Client: The target is a helix-turn-helix transcriptional regulator from Pseudoalteromonas.

Target sequence: MDKLLTADELAIFLRTSRAQIYNTINKGGDGVDIPQSIKLGRRRLWPRCAIDQWVEHKLSEMKDKTPEEVIITAEKTINRI

Starting antibody Fv: VH: EVKLLESGPGLVQPSQTLSLTCTVSGFSRTLQIDSWVRQPPGKGLEWIAAILPVGRKLYNSALKSRLSINRDTSKSQVFLKMNSLQTEDTAIYFCTREELPVTIDYWGPGTMVTVSS VL: DIQMTQSPPSLSASLGDKVTITCQASQDIDTGLAWYQQKPGKAPRQLIRYASTLDLGTPSRFSGSGSGRDFSFSISNVASEDIASYYCLQLSPRSTFGAGTKLEIK

In silico complex, binder last:
Amino acid sequence: MDKLLTADELAIFLRTSRAQIYNTINKGGDGVDIPQSIKLGRRRLWPRCAIDQWVEHKLSEMKDKTPEEVIITAEKTINRI
Amino acid sequence: EVKLLESGPGLVQPSQTLSLTCTVSGFSRTLQIDSWVRQPPGKGLEWIAAILPVGRKLYNSALKSRLSINRDTSKSQVFLKMNSLQTEDTAIYFCTREELPVTIDYWGPGTMVTVSS
Amino acid sequence: DIQMTQSPPSLSASLGDKVTITCQASQDIDTGLAWYQQKPGKAPRQLIRYASTLDLGTPSRFSGSGSGRDFSFSISNVASEDIASYYCLQLSPRSTFGAGTKLEIK
Repeated sequence: MDKLLTADELAIFLRTSRAQIYNTINKGGDGVDIPQSIKLGRRRLWPRCAIDQWVEHKLSEMKDKTPEEVIITAEKTINRI
Repeated sequence: EVKLLESGPGLVQPSQTLSLTCTVSGFSRTLQIDSWVRQPPGKGLEWIAAILPVGRKLYNSALKSRLSINRDTSKSQVFLKMNSLQTEDTAIYFCTREELPVTIDYWGPGTMVTVSS
Repeated sequence: DIQMTQSPPSLSASLGDKVTITCQASQDIDTGLAWYQQKPGKAPRQLIRYASTLDLGTPSRFSGSGSGRDFSFSISNVASEDIASYYCLQLSPRSTFGAGTKLEIK
């Protein structure tokens, strides 16, 4: 079965905070600025596959940009997480 | 089995630039955080820098102006550069890898760097 | 940056004792803390992640607890192979090690 991460586990992996993850979700950034979550009852969790896909997408964006675009994108990602 | 191995110059003079390479071999997952940690002789561990899966770089604030971490995934290598070396930078330098899910933490054996005039 | 205050700096224990090491963070770090063991002449090894989750292969006599700012690490039934230095590490956003605790067996 696919592994599910909690907000605390995801925050540690992304080197951010639980508060920042929920702030991102409230601003509509789920699946964009952080990996896509799912809800299982009252719990919000992150499947490993969603994290893999999100990382692959972010890396792909960086490879397709000029050095200036990569710097701007990396700064934007850091600031929103 | 994933294995990490540090390589570097051994002996360097003050004011020079340190360049370290961590070579990763064996099976590795796609989601990893790579880090550098140092330990002066007889002293504790000091975290230096990390590079996250999306390429975000994090540096020890006290050292940040002198540090650069980079990763070349096609060669399975992680690099550390440190400018303006001082004798206080003498330490064993370790590279480490953390893989998601965080159940296994890999460390190299370390490489000794001596900064002496 | 977040400071980690680790106590005590050293411990002397007899075989079979229970020992406890503490770390205090200067800010709330939730459960973003790991415990490391470093035997003489070796690279460190992670024993515990997320404050209380034992890594694969960590003997059950090791335990961790805490959240927020105050964290504890304990070894029950101390054995001779536990001679090492122990470090806490906080992981968010920039990592910081505690100063370490040297465990000796008398």

Consultant: All structures and mutation effects here come from computer predictions, not measurements.

Client: Numbering each chain sequentially, how does a candidate with heavy-chain L52I and light-chain S92D fare?

Consultant: It ranks worse. In the parent, heavy-chain L52 rests against target L14 and R15, and light-chain S92 hydrogen-bonds to the target's T16 backbone. The candidate cannot be placed reliably, so contacts don't explain the drop.

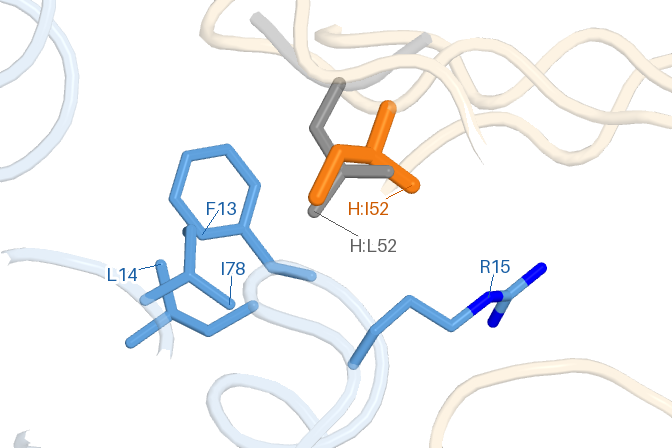
Heavy-chain L52I near target L14 and R15, with the old side chain gray, the new orange and target residues blue. Dashes in these pictures mark polar contacts in a single prediction; the description keeps to bonds found in a majority of the models.

Client: What about heavy-chain P53L and L58V with light-chain Y50V?

Consultant: The ranking is essentially unchanged, so the parent stays. Heavy-chain L53 keeps target F13 but loses V55, and heavy-chain V58 lets go of R15. Light-chain V50 trades target E9 and I12 for D8. Gains elsewhere, including heavy-chain V54 reaching target M62, may compensate.

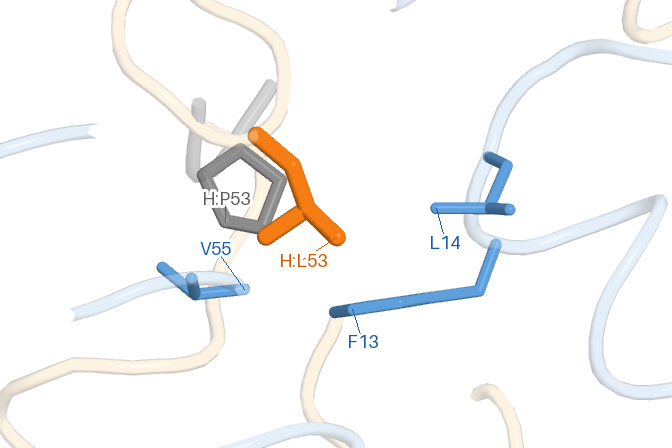
Heavy-chain P53L beside target F13, L14 and V55.

Client: And heavy-chain I33Y with P53I?

Consultant: That pair is predicted to bind worse. Both original residues touch target F13. In a changed pose, the tyrosine hydrogen-bonds to target R15 and the isoleucine only grazes L14. Losing the nonpolar cover over F13 may be the cost.

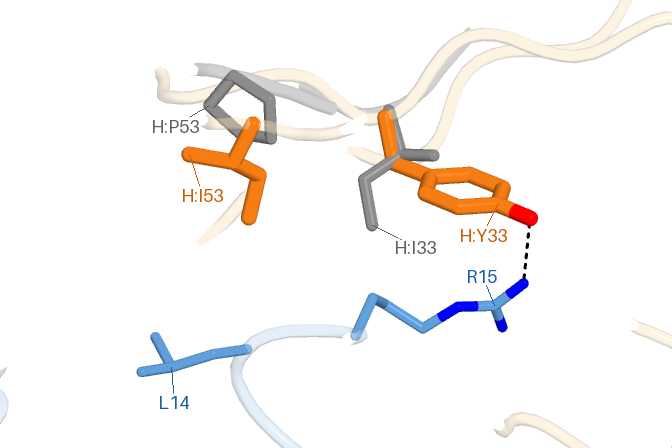
Heavy-chain I33Y and P53I near target L14 and R15, with the old binder overlaid on the new pose.

Client: How about heavy-chain L31A and V54S?

Consultant: Expect a weaker binder. The parent's leucine nestles among target F13, R48, I51, D52 and V55, and its valine meets W54, V55 and K58. Smaller side chains probably leave this largely hydrophobic surface underfilled, though no dependable pose emerges.

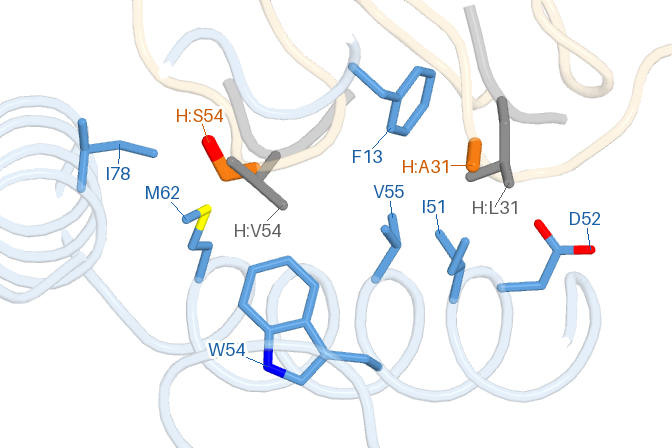
Heavy-chain L31A and V54S with target F13, I51, W54 and V55.

Client: What do heavy-chain P101G and light-chain P93G do?

Consultant: This candidate ranks better and becomes the parent. Heavy-chain G101 largely gives up target K3, while light-chain G93 turns a faint touch on target R15 into a backbone-to-backbone hydrogen bond. Light-chain L91 and S92 lose their hydrogen bonds, and light-chain D30 gains one to the target's R18 backbone. Glycine's flexibility may let both loops resettle.

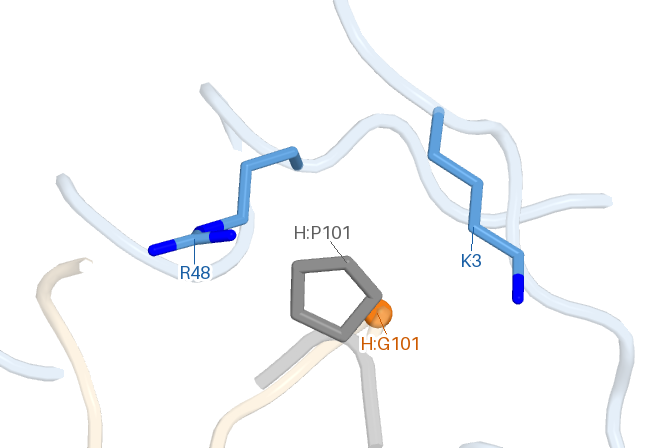
Heavy-chain P101G near target K3 and R48.

Client: What happens with heavy-chain T30K and light-chain L91F?

Consultant: It ranks about level, and neither is kept. The lysine forms a salt bridge with target E56, where threonine only brushed R48 and D52. The phenylalanine covers target I12 and R15 just as leucine does. The new charge pair brings no evident net benefit.

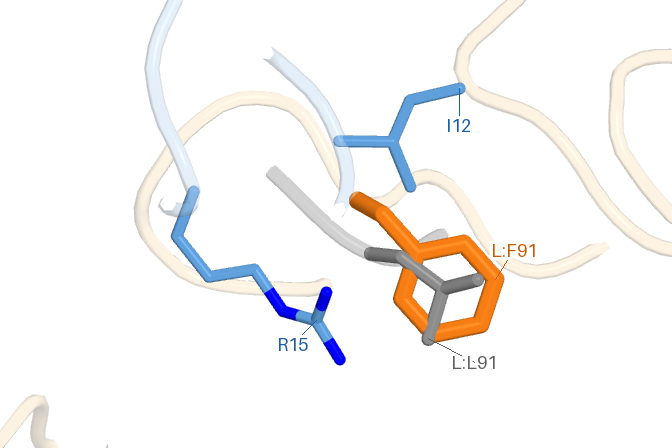
Light-chain L91F beside target I12 and R15.

Client: And heavy-chain V102E with light-chain G32A?

Consultant: They are superior by the score, and both carry forward. Alanine's methyl group settles against target I12, which glycine hardly reaches. Heavy-chain position 102 has no consistent contact either way, while heavy-chain R56 gains hydrogen bonds to the target's L14 and R15 backbone. Snugger packing is a plausible, unisolated cause.

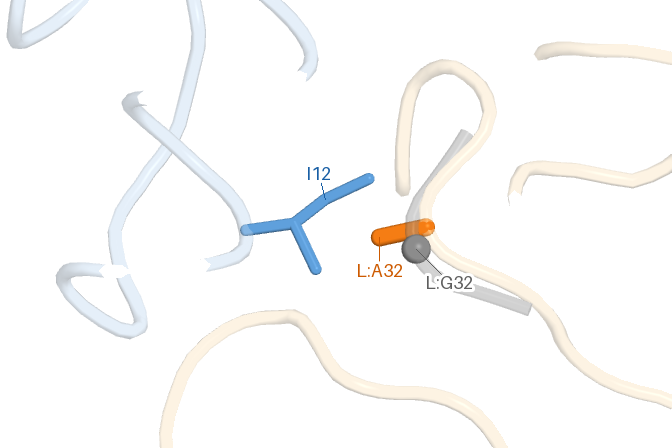
Light-chain G32A beside target I12.

Client: What about heavy-chain I33T with light-chain D30E and T31I?

Consultant: The trio is predicted to bind better, making it the parent. Heavy-chain T33 leaves target F13 and only skims R15. Light-chain E30 loses the salt bridge to target R18 but keeps the backbone bond and reaches S17. Light-chain I31 leans on target D8 instead of hydrogen-bonding to it. A new hydrogen bond from light-chain S95 to target R15 may help offset these losses.

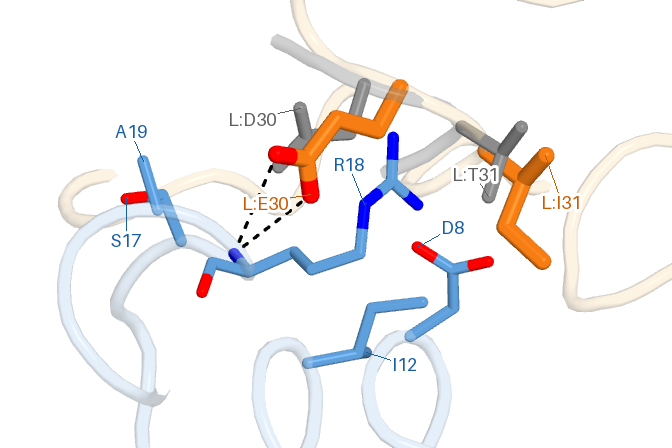
Light-chain D30E and T31I with target D8, S17 and R18.

Client: How do heavy-chain V54F and light-chain L91D and G93R fare?

Consultant: They rank far worse. The phenylalanine swaps target K58 for L14, and neighboring heavy-chain P53 loses V55, suggesting crowding. The aspartate all but abandons leucine's hydrophobic contact with target I12. The arginine retains the backbone bond to target R15 but adds positive charge nearby.

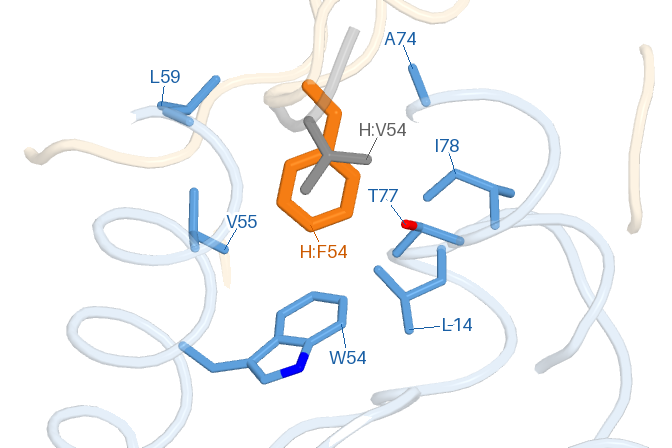
Heavy-chain V54F among target L14, W54 and V55.

Client: And light-chain L91D and G93Q with heavy-chain R56M?

Consultant: This is expected to be a weaker binder. Light-chain D91 forms a salt bridge with target R15 but leaves I12, while light-chain Q93 preserves the backbone bond. Methionine still touches target I78 but cannot replace arginine's hydrogen bonds to the L14 and R15 backbone. The salt bridge apparently fails to repay those losses.

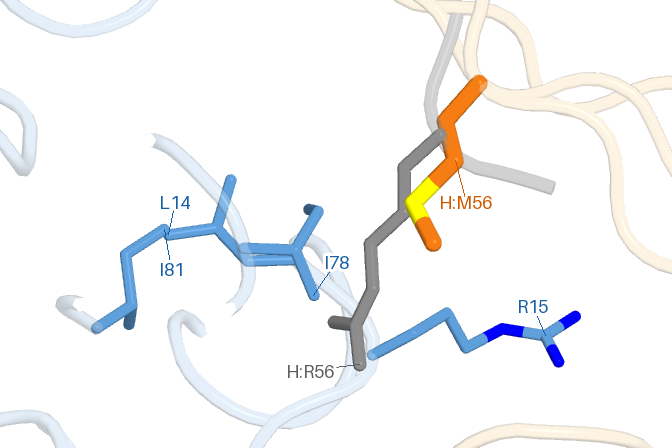
Heavy-chain R56M near target L14, R15 and I78.

Client: What of heavy-chain T30L and L100F?

Consultant: The result is inferior by the score. Position 30 goes from no stable contact to brushing target D52 and E56, poor partners for leucine. The phenylalanine keeps target L5 and F13 but exchanges I51 for R48, so the ring may fit less well.

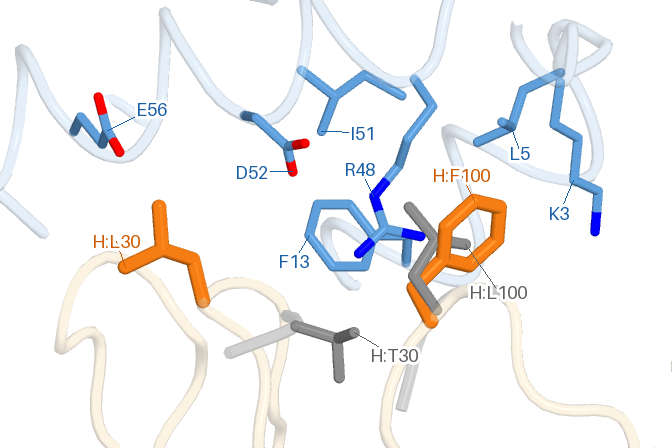
Heavy-chain L100F and T30L with target L5, F13, R48, I51, D52 and E56.

Client: How about heavy-chain T103G with light-chain E30D?

Consultant: That ranks better and becomes the parent. Restoring light-chain D30 recovers the salt bridge with target R18. Heavy-chain position 103 stays off the target, but heavy-chain E99 and E102 now pair with target R48 and K3, while heavy-chain L100 loses its backbone bond to R48. Glycine may help the loop position those charges.

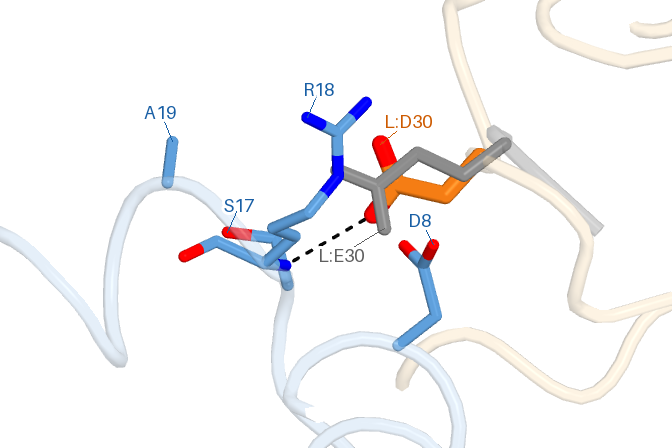
Light-chain E30D with target D8, S17 and R18.

Client: And heavy-chain P53K with R56F?

Consultant: Predicted binding is far worse. Lysine loses proline's fit against target F13 and V55, bringing charge to a hydrophobic patch. Phenylalanine lies against target A74, E75 and I78 but forfeits arginine's hydrogen bonds to the target backbone. Either loss could matter.

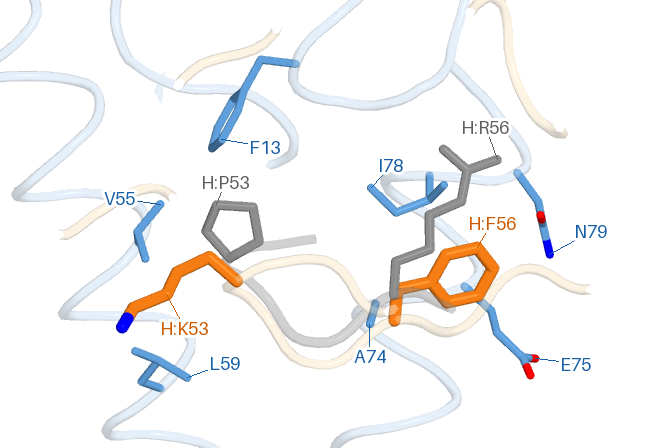
Heavy-chain R56F and P53K with target F13, V55, A74, E75 and I78.

Client: What about heavy-chain L31M and L100R?

Consultant: The candidate ranks worse. Methionine makes only glancing contacts where leucine sat snugly. Arginine gives up target L5, F13 and I51 and merely grazes the like-charged R48, which loses its salt bridge to heavy-chain E99. Both leucines seem well shaped for this surface.

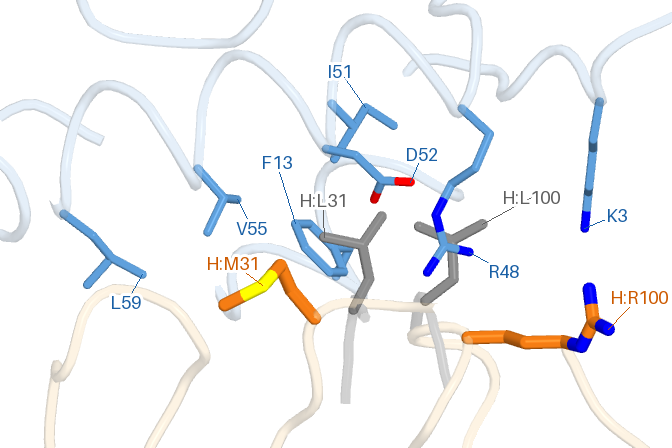
Heavy-chain L31M and L100R around target F13, R48 and I51.

Client: And heavy-chain T30E with L52Y?

Consultant: It is expected to be a much weaker binder. Glutamate loses threonine's hydrogen bond to target D52, perhaps through repulsion. Tyrosine hydrogen-bonds to target R15 but leaves L14. Its bulk may also explain why heavy-chain R56 loses the target backbone and heavy-chain V54 loses W54.

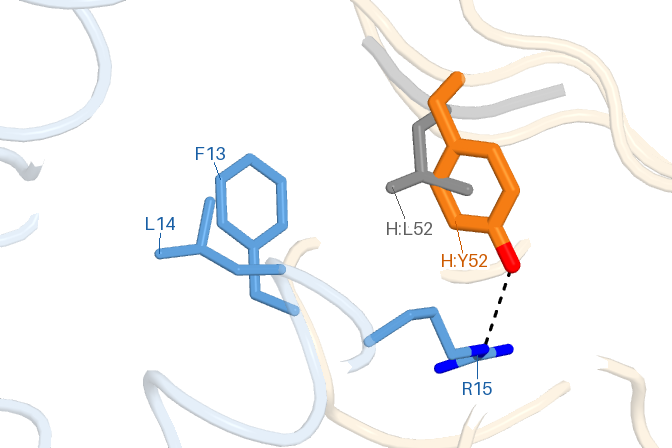
Heavy-chain L52Y beside target F13, L14 and R15.

Client: Which design is best overall?

Consultant: The one carrying heavy-chain I33T, P101G, V102E and T103G with light-chain T31I, G32A and P93G. It ranks far better than the start, with a confidently predicted interface.

Its sequence: VH: EVKLLESGPGLVQPSQTLSLTCTVSGFSRTLQTDSWVRQPPGKGLEWIAAILPVGRKLYNSALKSRLSINRDTSKSQVFLKMNSLQTEDTAIYFCTREELGEGIDYWGPGTMVTVSS VL: DIQMTQSPPSLSASLGDKVTITCQASQDIDIALAWYQQKPGKAPRQLIRYASTLDLGTPSRFSGSGSGRDFSFSISNVASEDIASYYCLQLSGRSTFGAGTKLEIK

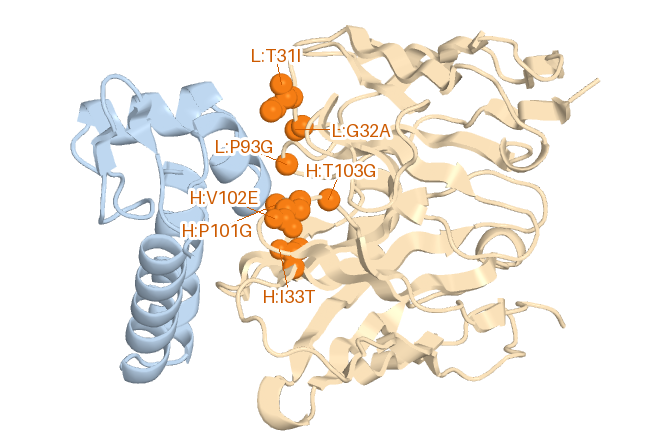
The final complex, with the target pale blue, the binder pale orange and side chains that differ from the start as orange spheres.

Client: What does this target want from a binder?

Consultant: The predictions favor modest-sized nonpolar side chains over the target's helical surface around F13, L14, I51 and V55: heavy-chain L31, L52, P53, V54 and L100. Target I12 suits light-chain A32 and a hydrophobic residue at light-chain 91.

Around that core, they favor acids facing basic residues: heavy-chain E98, E99 and E102 opposite target R15, R48 and K3, and light-chain D30 opposite R18. The target's R15 loop takes hydrogen bonds from heavy-chain R56 and light-chain G93 and S95. Glycines in both CDR3 loops accompany gains.

Although mutations come in groups and share the blame, the predictions argue against charging or shrinking the hydrophobic core, putting aromatic rings at heavy-chain 52, 54 or 100, and replacing heavy-chain R56 with a nonpolar residue.